Q: The target is bacterial 50S ribosomal protein L30: MLRIELFRSVIGQHPRNRKTVAALGLRKPHHVLEKEDTPSIRGMIHNVAHMLIVTDLTSGEVIVDARKIKRRTLTRDHKPPETH

The starting minibinder is: SLLYRRAERLFNFMSVLPKIDKEALKKASLDEFVELARNQMIKSGYSENQINEAIDVFYDSVKKFPELLEELKETDLKGQDDYIQNLAFDVVSQ

In silico complex, binder last:
């Protein structure tokens, strides 16, 4: 059994990736579902791995983690909040 | 780069949304949503130029992706910097 979480929005994604996410049954950010660990399910997961967090429920291991994909960091370019 | 700057401005806009009352955001029209965000960006210390640029990028983004407004209203954005960054880049890169 695999626990699959949609980490990234489908907005702005390639239509192929949106279709794969939909085929997994994921509809909106932070949705979580469980799927059987099959080659077909793993193939879909790998195609959209940049959008998912997947945990193998048998081992407890996170096997896919979109959070570990490095990107440029955006900044909050503003003054510190006011204090009282 | 222009892409990075636009993504950063959109990120700045969306990053203040968790600080705003969710029921107020959910009920808001597009223009009301933007005004709530403007007021929060002022409170957070953004300059007028940063705020105006961020708002321009947001309006452009909603025009291109009308579903963006509803996703922002319905998604819990608190503590979600990675989600917000990814969304900002994905939207402006189109």

A: All structures and binding effects here are computed estimates, untested by experiment.

Q: What does R9S do?

A: Predicted binding is essentially unchanged. The binder's Arg9, in helix 1, only grazes target Asp77, so serine, with no lasting contact, gives up little. The starting design remains the baseline.

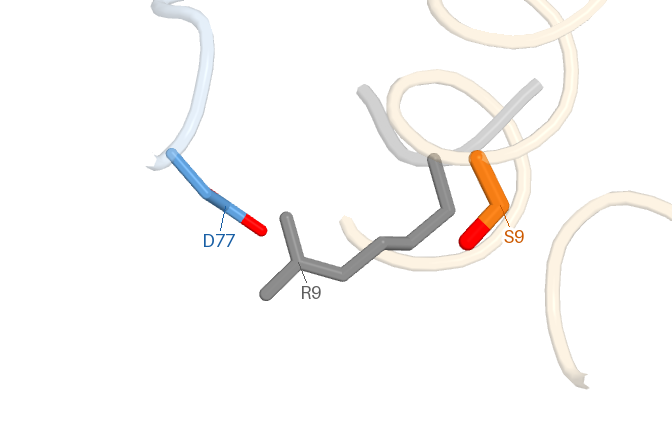
R9S near target Asp77, with the old side chain gray, the new one orange and target residues blue. Dashes in these pictures mark polar contacts in a single prediction; a bond that most other predictions lack is treated as absent in the text.

Q: And D76W+A88G?

A: The pair is predicted to weaken binding greatly, and no reliable complex emerges. The binder's loop residue Asp76 and helix 6 residue Ala88 barely reach target His30 and Leu74, respectively. Tryptophan may crowd the loop, or glycine may loosen the helix.

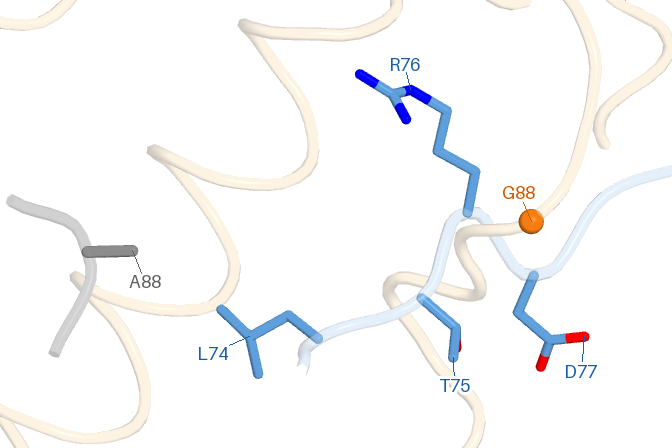
A88G overlaid on the earlier pose, beside target Leu74 through Asp77.

Q: What about F11D?

A: Predicted binding holds level, so the baseline stays. In helix 1, Phe11 lies against target Leu74, Thr75 and Arg76. Aspartate still touches Leu74 and forms a salt bridge with Arg76, perhaps offsetting the lost ring.

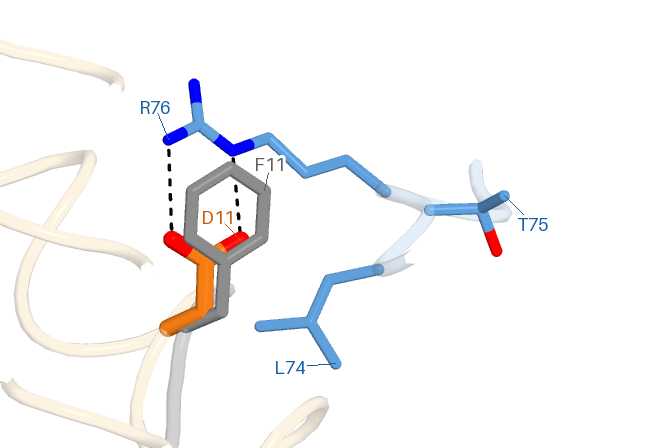
F11D with target Leu74, Thr75 and Arg76.

Q: How does F65K+D90F fare?

A: It is a far poorer predicted binder, with no dependable pose. The baseline's loop residue Phe65 covers target Ile11 and Gly12, while its Asp90, in helix 6, pairs with target Arg8 and hydrogen-bonds to Gln13. Losing either the hydrophobic cover or the charge pairing could be responsible.

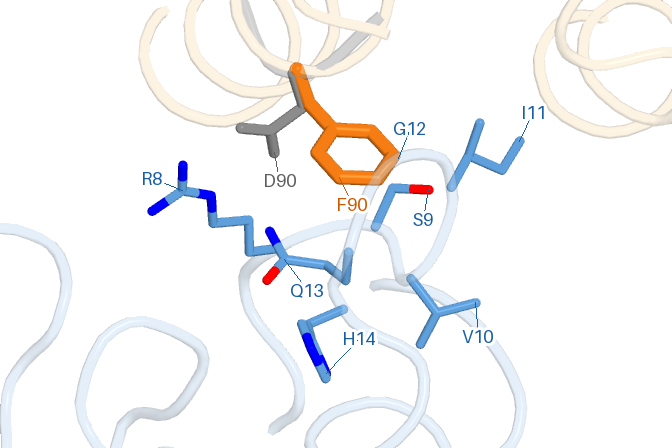
D90F overlaid on the earlier pose, beside target Arg8 through His14.

Q: What happens with Y4Q?

A: Binding is expected to stay about the same, and the swap is set aside. Tyr4, in helix 1, rests on target Arg72 and Leu74 and hydrogen-bonds to Thr73's backbone. Glutamine instead hydrogen-bonds to Arg72, so the ring seems dispensable.

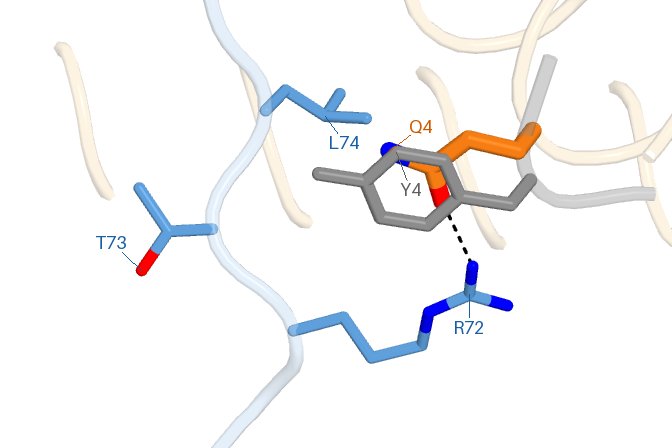
Y4Q with target Arg72, Thr73 and Leu74.

Q: And Y83L?

A: It is predicted to strengthen binding and becomes the baseline. In helix 6, Tyr83 touches target Ser9 and Pro29, whereas leucine touches Arg8 and Pro29. The smaller side chain may let the binder settle better, since its Glu67 also gains a salt bridge with target Arg18.

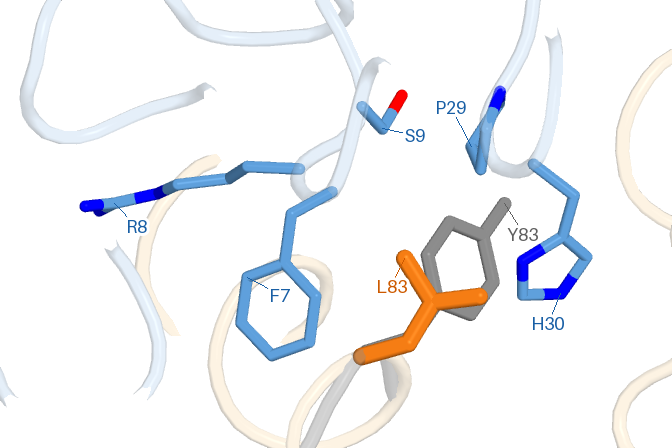
Y83L among target Phe7, Arg8, Ser9, Pro29 and His30.

Q: What does Y46L do?

A: It leaves predicted binding much as it is and is not kept. The binder's loop residue Tyr46 lies against target Asp77 and His78, while leucine makes no steady contact. That packing apparently contributes little.

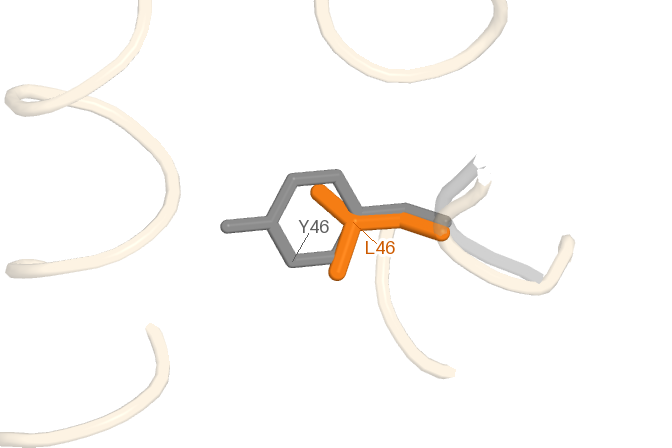
Y46L with the old binder overlaid on the new pose and no target residue close enough to draw.

Q: How about Q85E+N86D?

A: This design is predicted to bind much more tightly and takes over as the baseline. In helix 6, Gln85 hydrogen-bonds to target Leu74's backbone, and Asn86 to target Arg71. Glu85 keeps its backbone bond, Asp86 still leans on target Arg8, and both now form salt bridges with Arg71. Negative charge plausibly suits this arginine-rich patch, though neither swap can be credited alone.

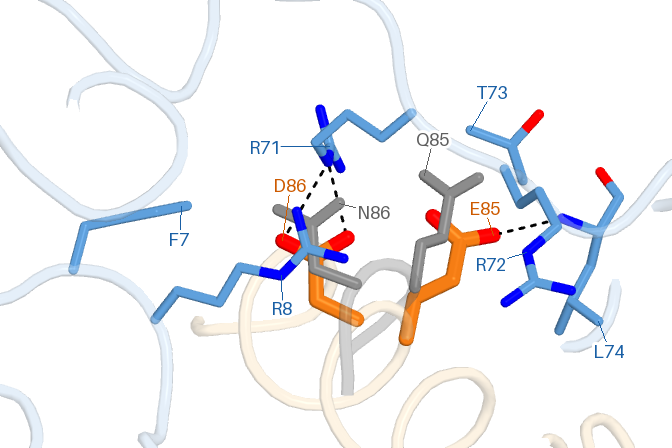
Q85E+N86D near target Arg8, Arg71, Thr73 and Leu74.

Q: And L87F?

A: It is expected to be a much weaker binder, and no convincing pose remains. Leu87, in helix 6, nestles against target Ile11. Phenylalanine is also hydrophobic, so its larger, rigid ring is the likely problem.

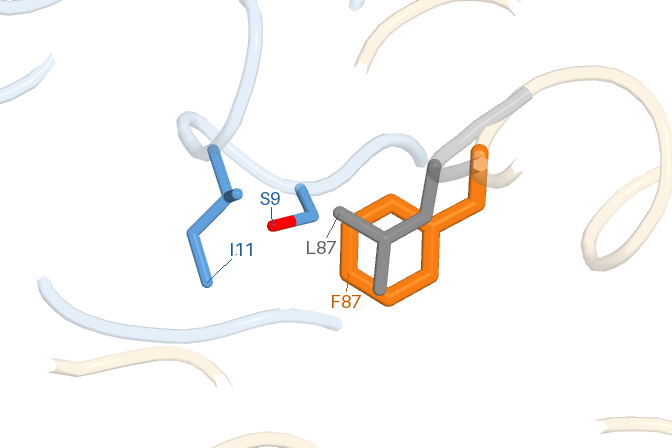
L87F with target Ser9 and Ile11.

Q: What follows from D90H?

A: The swap is predicted to weaken binding sharply. Histidine touches target Gly12 and Gln13 but loses aspartate's salt bridge to Arg8 and hydrogen bond to Gln13. The binder's Asp86 picks up a bridge to Arg8, apparently without compensating. Together with the earlier F65K+D90F step, this suggests position 90 needs its carboxylate.

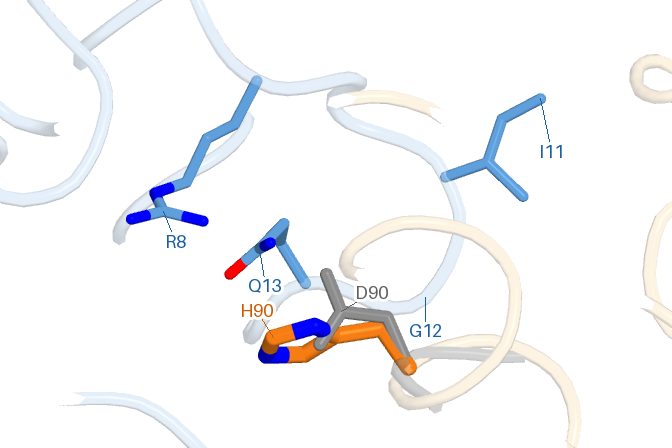
D90H with target Arg8, Ile11, Gly12 and Gln13.

Q: What about T75V?

A: Predicted binding hardly moves, and the baseline stands. The binder's loop residue Thr75 touches target Pro29. Similarly sized valine keeps that contact and adds Lys28, with no evident benefit.

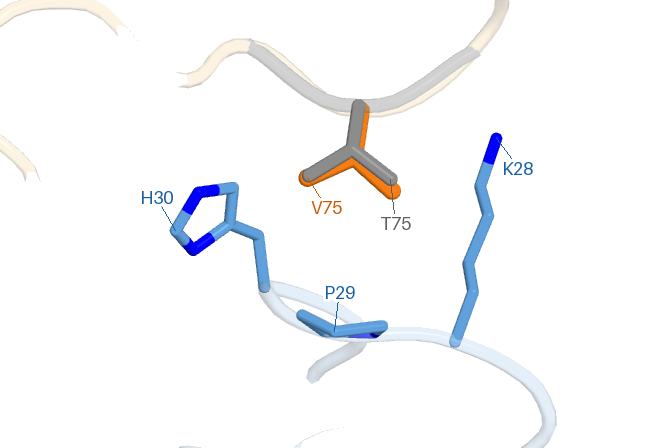
T75V near target Lys28, Pro29 and His30, with the old binder overlaid on the new pose.

Q: And E71L+F89R?

A: The result is a much poorer predicted binder, lacking a trustworthy pose. Glu71, in helix 5, hydrogen-bonds to target Ser9 and touches Ile11 and Pro29. Phe89, in helix 6, covers target Arg72, Thr73 and Leu74. Leucine cannot make that hydrogen bond, and arginine brings positive charge to a positive patch; either could be costly.

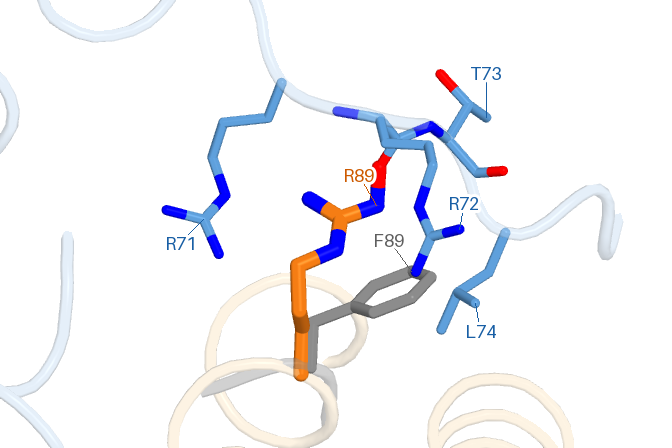
F89R beside target Arg71 through Leu74.

Q: What does E8Q do?

A: It is predicted to bind more weakly. In helix 1, Glu8 rests against and hydrogen-bonds to target His78, while glutamine holds no steady contact. The binder's Glu85 also loses its bridge to target Arg71. As the side chains are similar in shape, charge may be what matters.

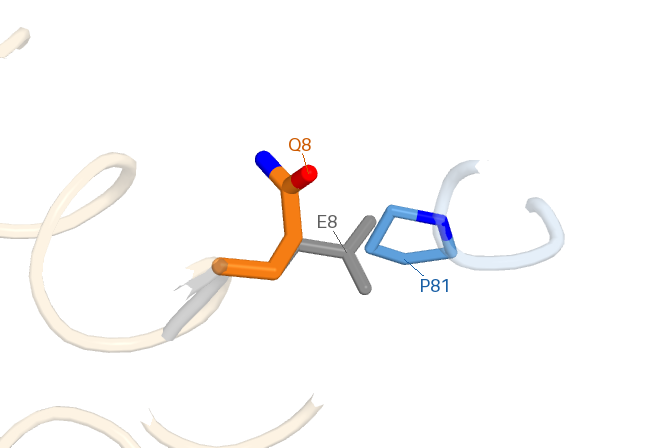
E8Q near target Pro81, with the old binder overlaid on the new pose.

Q: How does Y4F+D86F fare?

A: It is expected to be a far weaker binder, with no credible pose. The binder's Tyr4 now only skims target Arg72 through Thr75, whereas its Asp86 touches target Arg8 and pairs with Arg71. Losing that acid is the likelier cause, but this step does not separate the swaps.

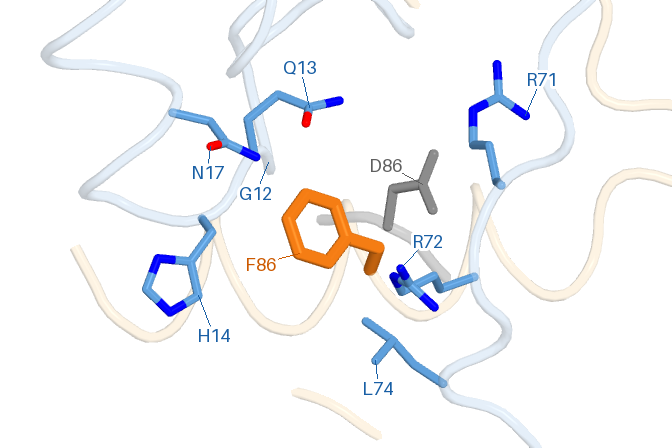
D86F near target Gly12, Gln13, Arg71, Arg72 and Leu74.

Q: And E8R+E85D?

A: Together they are predicted to weaken binding. The binder's new Arg8 touches target His78 without glutamate's hydrogen bond. The shorter Asp85 trades target Arg71, Thr73 and Leu74 for a hydrogen bond to Thr75 and a salt bridge with Arg76. Both lost charge at position 8 and lost reach at 85 may contribute.

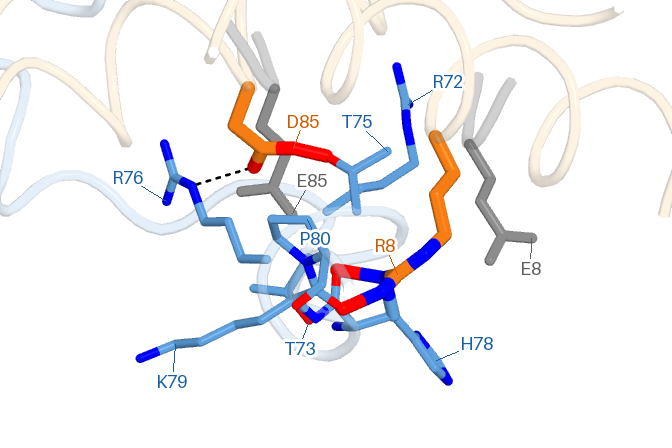
E8R+E85D near target Thr73, Thr75, Arg76 and His78.

Q: What about L68M+T75I?

A: This is a poorer predicted binder. Methionine in helix 5 touches target Ile11 as Leu68 does, and isoleucine touches target Pro29 as the binder's Thr75 does. These unchanged contacts do not explain the decline.

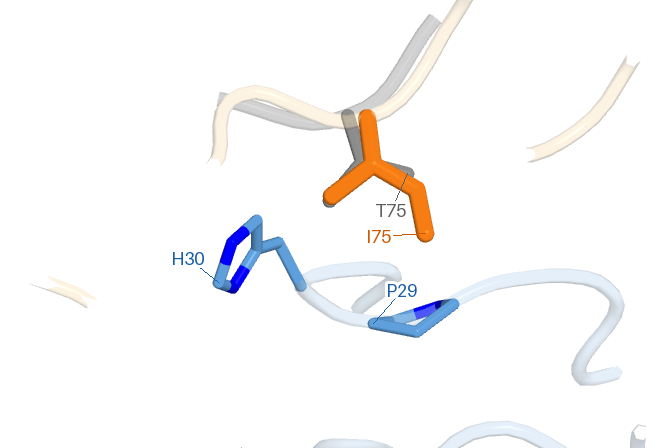
T75I with target Pro29 and His30.

Q: And D82M?

A: It is expected to be a stronger binder and becomes the baseline. In helix 6, Asp82 touches target Phe7 and forms a salt bridge with Arg71. Methionine gives up that bridge but lies against Phe7, Arg67 and Arg71, with a backbone hydrogen bond to Arg71. The binder's Asp90 also gains a bridge to target Arg72. With Glu85 and Asp86 already pairing with Arg71, nonpolar packing may be worth more than another acid.

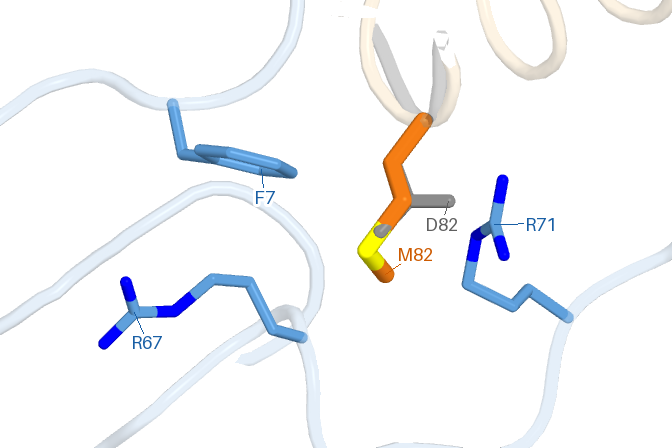
D82M with target Phe7, Arg67 and Arg71.

Q: What does L3F do?

A: Predicted binding is about equal, so the baseline stays. In helix 1, Leu3 barely reaches target Arg72. Phenylalanine rests against it, but the binder's Asp90 loses its bridge to that arginine, possibly cancelling any gain.

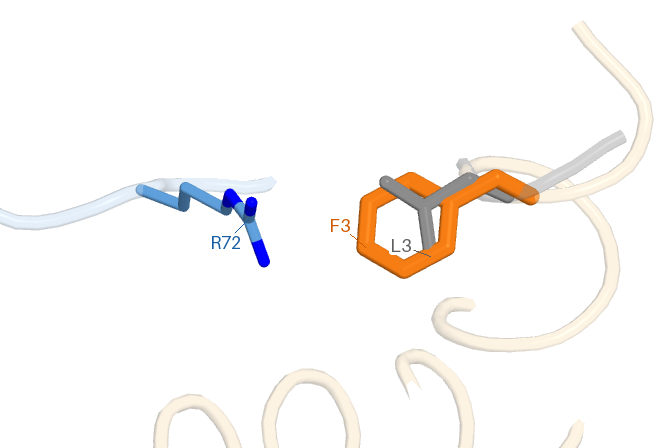
L3F with target Arg72.

Q: Which design is best overall?

A: The one carrying D82M+Y83L+Q85E+N86D, which has a confidently modelled interface and is predicted to bind far more tightly than the start.

Its sequence is: SLLYRRAERLFNFMSVLPKIDKEALKKASLDEFVELARNQMIKSGYSENQINEAIDVFYDSVKKFPELLEELKETDLKGQDMLIEDLAFDVVSQ

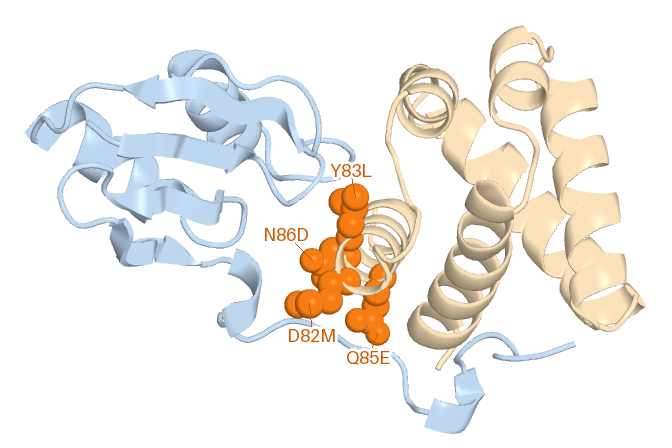
The final complex, with the target pale blue, the binder pale orange and side chains changed from the start as orange spheres.

Q: What does this target want from a binder?

A: The predictions favor a helix 6 that combines acids with well-fitted hydrophobic side chains. Glu85 and Asp86 pair with target Arg71, while Asp90 meets target Arg8, Arg72 and Gln13. Met82 suits target Phe7 and the neighboring arginines, Leu83 suits Pro29, and Leu87 suits Ile11.

The binder's Phe65, Leu68 and Glu71 also surround target Ile11, and its Phe89 covers target Leu74, though these are changed only in pairs. Binder positions 3, 4, 9, 11 and 46 tolerate the single swaps tried, but position 8 appears to prefer glutamate.

The predictions argue against removing the acid at binder position 8 or 90 and against aromatic rings at 83 or 87. Less certainly, they disfavor shortening Glu85, replacing Asp86 with a ring, or placing positive charge beside the target's arginines.